# A nanobody against a gamma-butyrobetaine hydroxylase-like domain

The target was a gamma-butyrobetaine hydroxylase-like N-terminal domain-containing protein from Lacipirellulaceae, possibly just one domain of it. The site lay mostly on strands and their adjoining loops.

Target sequence: MSIISAPRDVQALRGESVLRIVWPDREDRLAFRFARGECQCAQCVNEWTGARILDPETVPLDITIEQMELVGAYAVRIHWSDGHQSGLYTWERLRKLGEQSTSSGSAS

Starting nanobody (VHH) sequence: QVQLQESGGGLVQPGGSLRLSCAASGSDSILDAMGWYRQPPGKQREWVATIDSEGLIMYADSVKGRFAISRDNAKNTVYLQMNDLKPEDTAVYYCNAWDGYEESWGQGTQVTVSS

Computed backbone of the complex, before any changes:
Amino acid sequence: MSIISAPRDVQALRGESVLRIVWPDREDRLAFRFARGECQCAQCVNEWTGARILDPETVPLDITIEQMELVGAYAVRIHWSDGHQSGLYTWERLRKLGEQSTSSGSAS
Amino acid sequence: QVQLQESGGGLVQPGGSLRLSCAASGSDSILDAMGWYRQPPGKQREWVATIDSEGLIMYADSVKGRFAISRDNAKNTVYLQMNDLKPEDTAVYYCNAWDGYEESWGQGTQVTVSS
């Protein structure tokens, strides 16, 4: 887990409102609103206390990704349609979010 | 400290092609990512394309299908093949690179697309 391979592909599927991540061993699909609500940048989370600054309920239902860019070999920066551009998502973070989404899908 | 030097800019007619190069020095290791940004006249710098050390590539929507990024890891050099150039592509093109969490920028090369 701490040695996470880079994905083979990362796609913003705007028609489905889904971030698709193709790993060597699996595929994950993250709803845009979920991914935006999980941003860990200093504007969204107090880095010292871990307290959430961003209220996920305030994320627009129609939030979308306007642009993504690679940051080093370890992350993607996502430019959200609400103007938020400071969100870095490491491959390790994205993998954990994908696994979290799969685990939570078993209950209604 | 990584130093980046762009080359390959110039004046070209609409529909033409140019190939930009950016050579990195000051690091003995393969850089984690290399890419291109551009600054059109009177506008903010905008991202164009990035390629990481594993070969993952992303492009801005405005250049998909016309531009191709590649790299030569042995030379720590990134290339941008620009085809079907349009007046809107006129800008100073900047190379950038990542070594760990440290970002470096080149000084830029002018690309002018004019009839």

Numbering ran sequentially along each chain, without an antibody scheme. All structures and binding outcomes were estimated by computation, and none was measured.

At the start, the binder's three complementarity-determining regions (CDRs) lay against the target stretch from Gln67 to Val76, with CDR2 also reaching target Pro7, Val10 and Trp91. In the binder's framework, Trp47 rested on that same stretch and Asp61 formed a salt bridge with target Arg14. Each trial altered the best design so far, called the reference, and was compared with it.

## CDR1 and the target's Gly72–Ala73 loop

The first trial made A33G in the binder, whose Ala33 rested against target Gly72. This variant was expected to bind more weakly than the reference. No reliable pose emerged, so its contacts were unknown. Target glycine has no side chain, and the alanine methyl may have filled the space beside it.

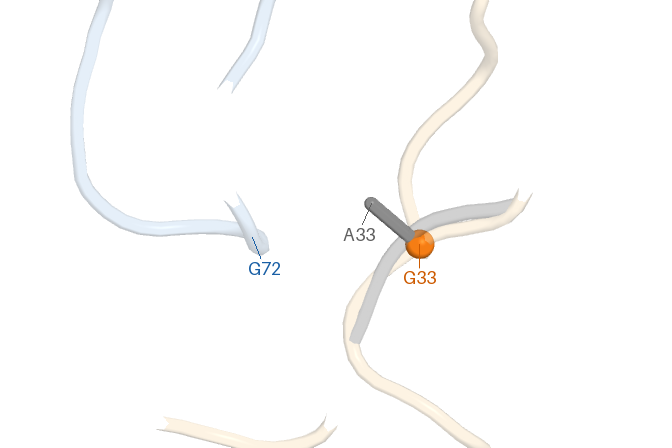
A33G overlaid on the earlier pose near target Gly72, with the old side chain gray, the new residue orange and the target blue. In every panel, a dashed line is a polar contact in that particular model; only those that persist from model to model count as bonds in the text.

D32S shortened the neighboring binder residue, Asp32, which lay against target Ala73. The predicted interface was worse than the reference's. The variant could not be placed with confidence, leaving open whether the lost charge or the changed shape mattered.

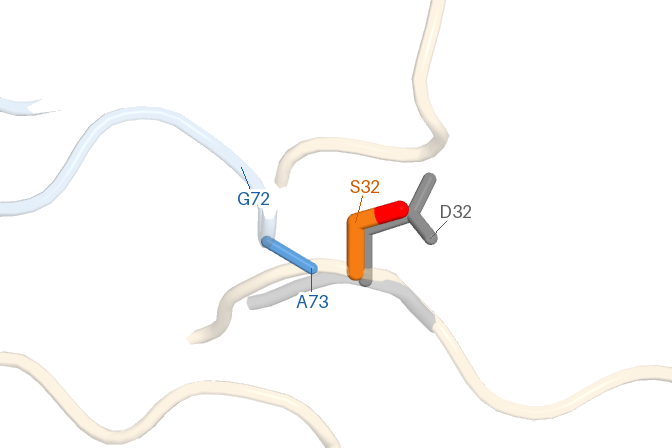
D32S overlaid on the earlier pose, beside target Gly72 and Ala73.

D32E kept the negative charge next to target Ala73 and lengthened the side chain by one methylene. Predicted binding was impaired, again without a dependable pose. Charge alone therefore seemed insufficient, and the particular geometry of aspartate may have suited this loop.

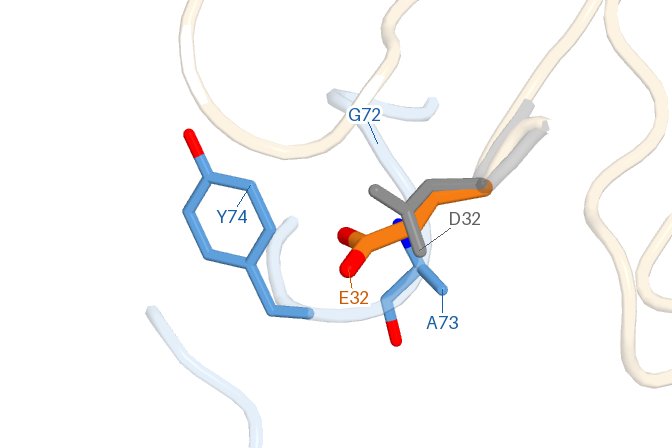
D32E overlaid on the earlier pose, near target Gly72, Ala73 and Tyr74.

## The CDRs around target Leu70 and Tyr74

D52T replaced a CDR2 aspartate that only grazed target Leu70, Gly72 and Ala73. Against the reference, it won on predicted binding by a wide margin and was carried forward. Thr52 settled against target Ala73, and binder Trp98 gained contact with target Tyr74, although binder Asp32 and Met58 eased away from target Ala73 and Val10, respectively. Stripping water from a carboxylate is costly, so a small neutral residue with a methyl group probably suited this nonpolar patch better.

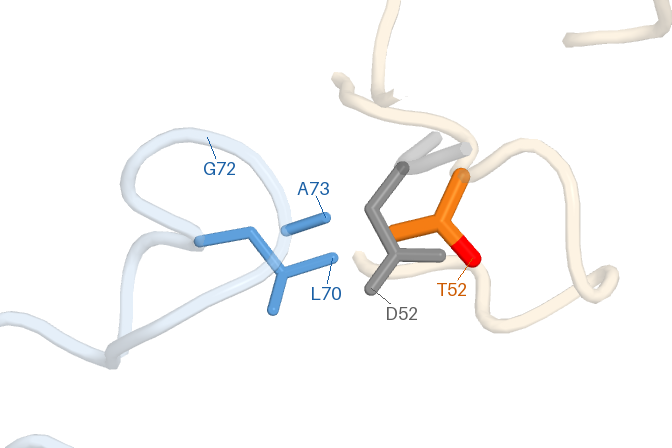
D52T with target Leu70, Gly72 and Ala73.

L56F/M58L/W98V/Y101M changed hydrophobic contacts in two loops. In CDR2, Leu56 had touched target Leu70 and Trp91, and Met58 target Met68, Leu70 and Val76. In CDR3, Trp98 had covered target Val71, Gly72 and Tyr74, with binder Tyr101 also on Tyr74. Put simply, the variant was predicted to stick far less tightly. It had no trustworthy pose, and no single substitution could be blamed, but keeping these positions hydrophobic was apparently not enough.

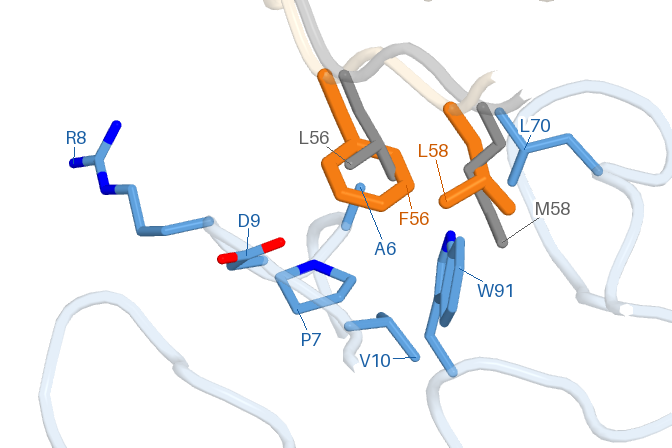
The L56F/M58L substitutions, with target Ala6 through Val10, Leu70 and Trp91.

D32P put proline in place of binder Asp32, which by then only brushed target Ala73. Binding was expected to be much weaker than the reference's. Pro32 made the same marginal contact, yet binder Trp98 lost its packing on target Val71, as did binder Tyr101 on target Tyr74. Proline restricts the backbone, so a distortion of CDR1 may have spread to CDR3.

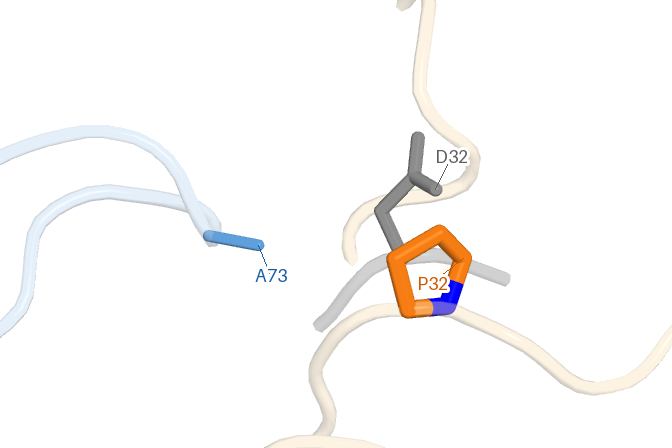
D32P beside target Ala73.

Next came T50Q/Y59I/G100S/Y101R. Binder Thr50 had lain against target Leu70, and binder Tyr59 had no stable partner on the target. Binder Gly100 had skimmed target Tyr74, on which binder Tyr101 rested. The computed interface was about as good as that of the reference, which was retained. Gln50 and Arg101 kept their predecessors' contacts, while Ile59 and Ser100 added none. Binder Met58 gained target Val10 and Glu69, but binder Tyr37 lost a hydrogen bond to that glutamate, so gains and losses may have cancelled.

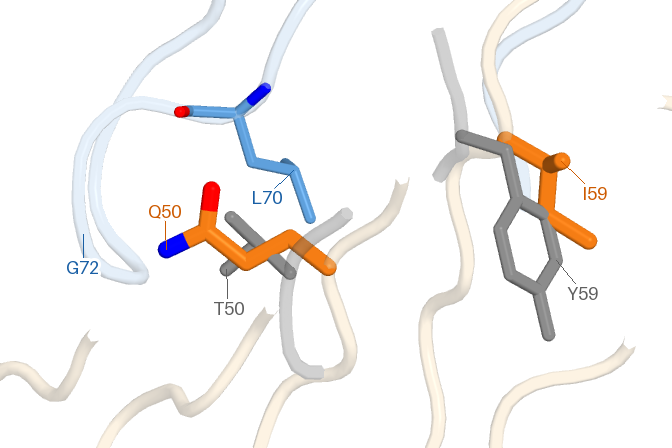
The T50Q/Y59I substitutions, with target Leu70 and Gly72.

## Positions in and around CDR2

E54Y exchanged a binder glutamate that had no lasting contact with the target for tyrosine. Modelled binding improved, and this variant became the reference. Tyr54 packed against target Ile3, Ala6 and Ala73, and formed hydrogen bonds to target Trp91 and the backbone of target Ala73. Tyrosine probably suited the spot because its ring could cover small nonpolar side chains while its hydroxyl, both a donor and an acceptor, met polar groups.

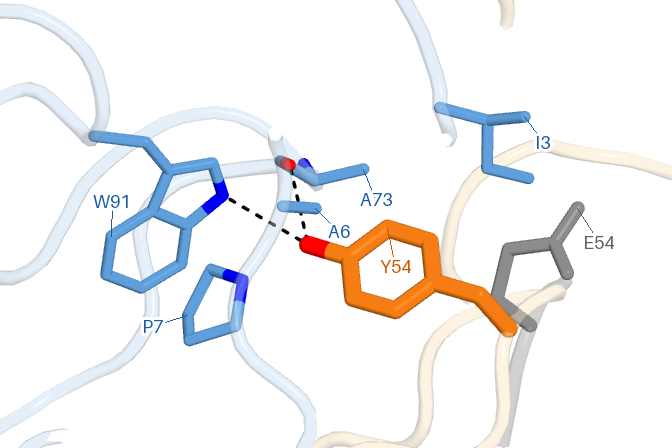
E54Y among target Ile3, Ala6, Pro7, Ala73 and Trp91.

S53A/Y54N/W98R/Y101F replaced that tyrosine and binder Ser53, which had no steady contact. It also changed binder Trp98, over target Val71, Gly72 and Tyr74, and binder Tyr101, on target Tyr74. Against the reference, the combination lost heavily on predicted binding and gave no reliable pose. Removing the ring at 54 and putting a charge on the largely nonpolar surface at 98 were both plausible causes, but the trial could not separate them.

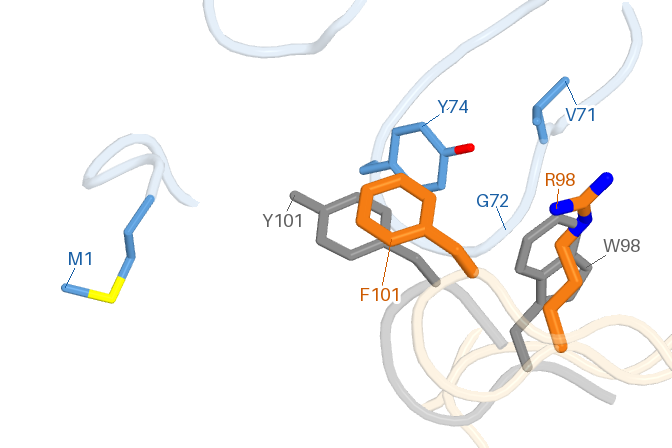
The W98R/Y101F substitutions, with target Met1, Val71, Gly72 and Tyr74.

A33G was then tried in this newer background, where binder Ala33 touched both Gly72 and Ala73 of the target. The binder was predicted to hold on far less tightly, and its placement was uncertain. Two losses in different backgrounds suggested that the methyl group mattered, either by filling space or because alanine keeps a backbone less flexible than glycine does.

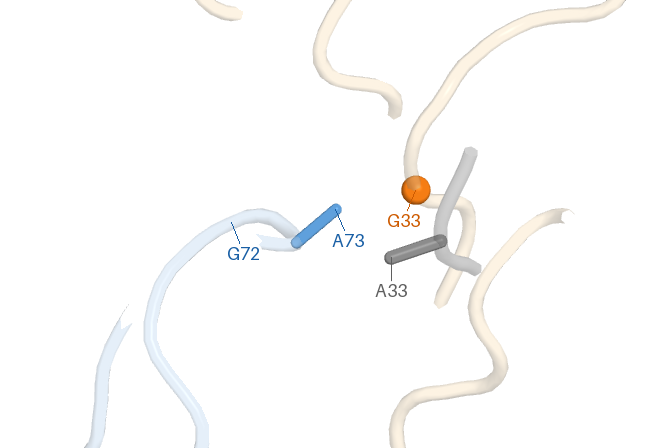
A33G beside target Gly72 and Ala73.

Y59F removed the hydroxyl from binder Tyr59, which made no consistent contact with the target. This variant was expected to bind much more weakly than the reference, and no dependable pose was found. The contacts did not explain the result. Nor could the hydroxyl be called essential, since isoleucine had been tolerated here in an earlier combination.

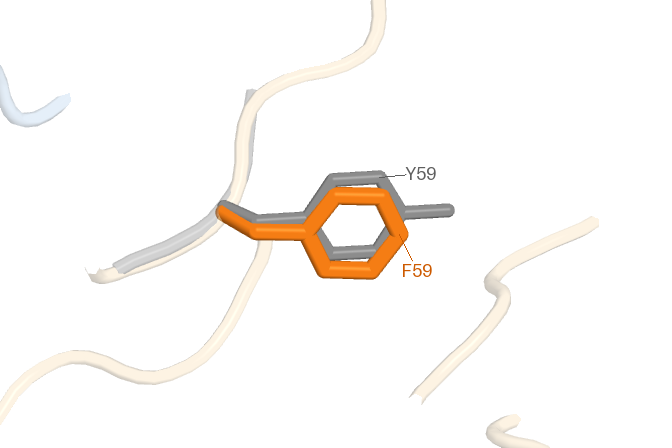
Y59F overlaid on the earlier pose, with no target residue near enough to be drawn.

D32L placed a nonpolar side chain of similar shape at binder Asp32, still in glancing contact with target Ala73. The predicted interface was far worse than the reference's, with no clear pose. Serine, glutamate, proline and leucine had now all fallen short. Given so little direct contact, aspartate may have been supporting the binder's own loop conformation.

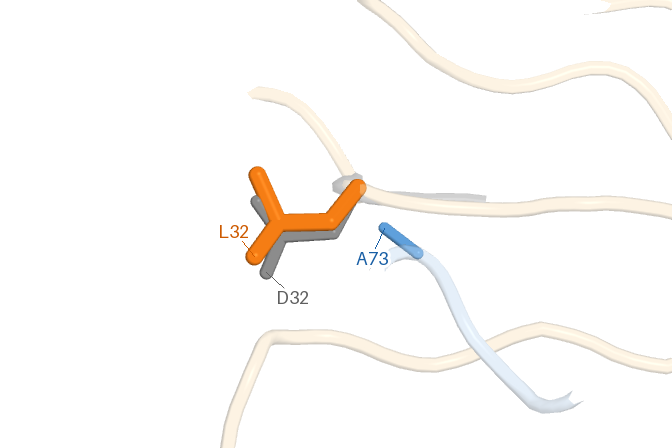
D32L overlaid on the earlier pose, beside target Ala73.

## CDR2 and CDR3 on either side of the target loop

T50G/S53D/W98F/G100V altered both loops. Binder Thr50 had touched target Leu70, while binder Ser53 had no regular partner. Binder Trp98 had covered target Val71, Gly72 and Tyr74, and binder Gly100 had just reached that tyrosine. Predicted binding improved, and all four substitutions entered the reference.

Phe98 covered the same target residues as tryptophan, Asp53 still lacked a steady contact, and Val100 remained marginal. Gly50 scarcely reached target Leu70, but binder Trp47 and Thr52 now packed against it. Binder Leu56 lost that leucine, and binder Trp47 lost target Gln67. Removing the side chain at 50 may have let its neighbors close in, although no substitution could be credited alone.

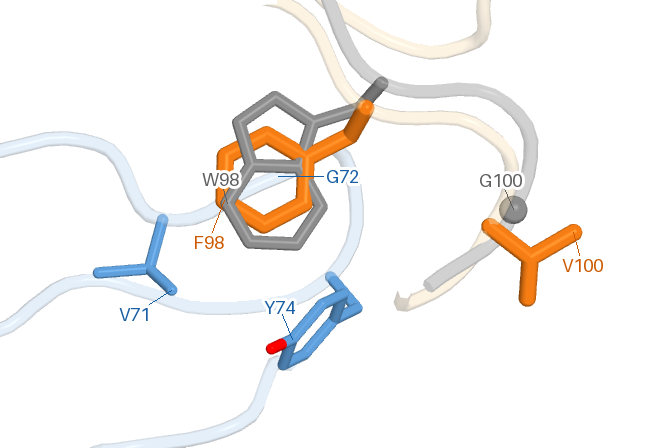
The W98F/G100V substitutions, with target Val71, Gly72 and Tyr74.

Y54F deleted the hydroxyl of binder Tyr54, which lay on target Ala6 and Ala73 and hydrogen-bonded to target Trp91 and the Ala73 backbone. Against the reference, it lost on predicted binding. Phe54 kept only the packing on target Ala6. Because just the hydroxyl had changed, this was good evidence that the hydrogen bonds contributed, perhaps also by holding the ring in place.

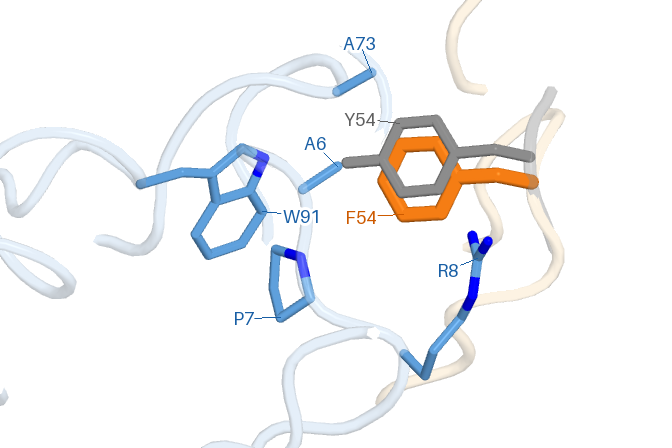
Y54F among target Ala6, Pro7, Arg8, Ala73 and Trp91.

F98Y added a hydroxyl to binder Phe98, which sat over target Val71, Gly72 and Tyr74. The variant was predicted to stick about as tightly as before, and the reference kept phenylalanine. Tyr98 still covered target Val71 and Gly72 but no longer packed on Tyr74. Its hydroxyl found no hydrogen-bond partner on the target, which may be why it offered no advantage.

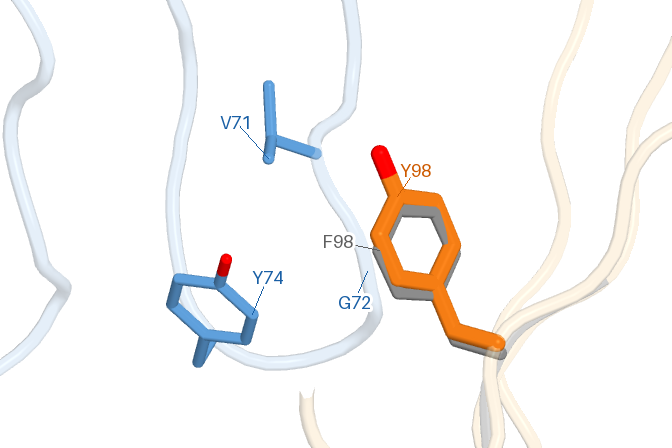
F98Y with target Val71, Gly72 and Tyr74.

T52I enlarged binder Thr52, which nestled against target Leu70 and Ala73. Binding was expected to be weaker than the reference's. Ile52 kept both contacts and added target Ala6, but binder Tyr54 lost its packing on target Ala6 and Ala73, along with its backbone hydrogen bond. The larger side chain seemed to gain its extra contact by crowding out a more useful neighbor.

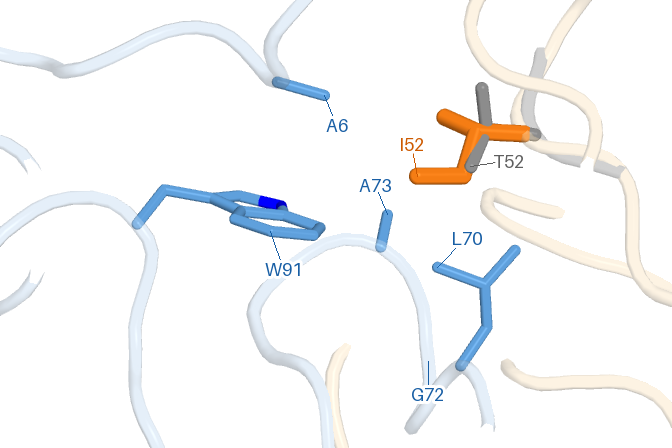
T52I among target Ala6, Leu70, Gly72, Ala73 and Trp91.

D32S/Y54L/F98Y/Y101H involved all three CDRs. Binder Asp32 had grazed target Ala73, and binder Tyr54 had engaged target Ala6, Ala73 and Trp91. Binder Phe98 had covered target Val71 and Gly72 and shared target Tyr74 with binder Tyr101. The modelled interface was worse than the reference's. Ser32 and His101 kept the old contacts, Tyr98 again let go of target Tyr74, and Leu54 only brushed target Ala6. The missing hydrogen bonds at 54 were a likely contributor, though D32S had also been unfavorable alone.

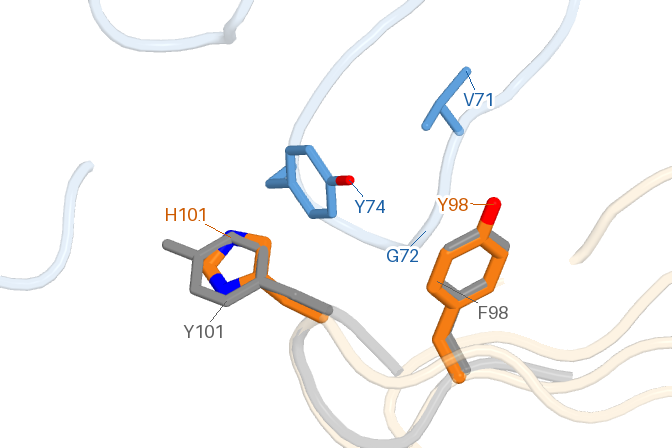
The F98Y/Y101H substitutions, with target Val71, Gly72 and Tyr74.

Y101T swapped the ring of binder Tyr101, which leaned on target Tyr74, for a small branched side chain. Predicted binding was essentially unchanged, and the reference stood. Thr101 still packed against target Tyr74, suggesting that this contact did not require an aromatic residue.

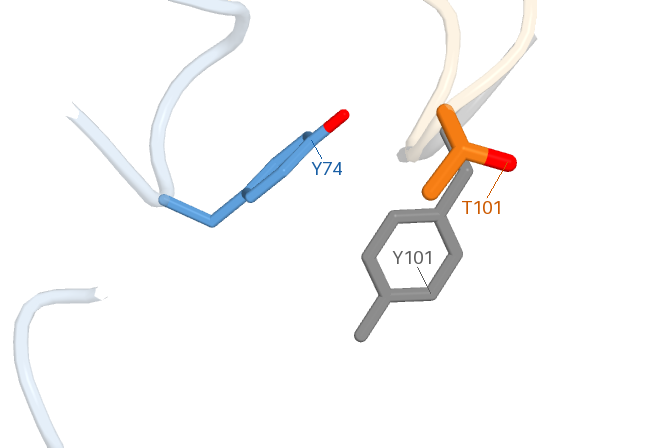
Y101T beside target Tyr74.

## The interface as a whole

The best design overall carried T50G/D52T/S53D/E54Y/W98F/G100V. It had a confidently modelled interface and was predicted to bind far better than the starting nanobody.

Final sequence: QVQLQESGGGLVQPGGSLRLSCAASGSDSILDAMGWYRQPPGKQREWVAGITDYGLIMYADSVKGRFAISRDNAKNTVYLQMNDLKPEDTAVYYCNAFDVYEESWGQGTQVTVSS

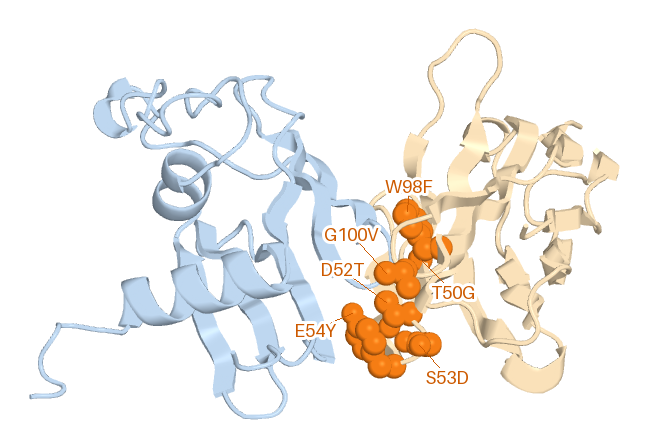
The whole final complex, with the target pale blue, the binder pale orange and the side chains that differ from the start as orange spheres.

The predictions favored a close, mostly uncharged fit around target Leu70 to Tyr74. The clearest preferences in the binder were alanine at 33, a small neutral threonine at 52, and a tyrosine at 54 able to hydrogen-bond to target Trp91 and the Ala73 backbone. An aromatic ring at binder position 98 also appeared to suit target Val71 and Gly72, although nonaromatic residues were tried only in combinations. Glycine at 50, aspartate at 53, phenylalanine at 98 and valine at 100 were favored as a group, while position 101 tolerated varied side chains.

Around this center, binder Trp47, Leu56 and Met58 supplied nonpolar packing, binder Tyr37 hydrogen-bonded to target Glu69, and binder Asp61 paired with target Arg14, though none was tested individually. The predictions argued against replacing binder Asp32, and against glycine at 33, aspartate or the bulkier isoleucine at 52, losing the hydroxyl at 54, and phenylalanine at 59.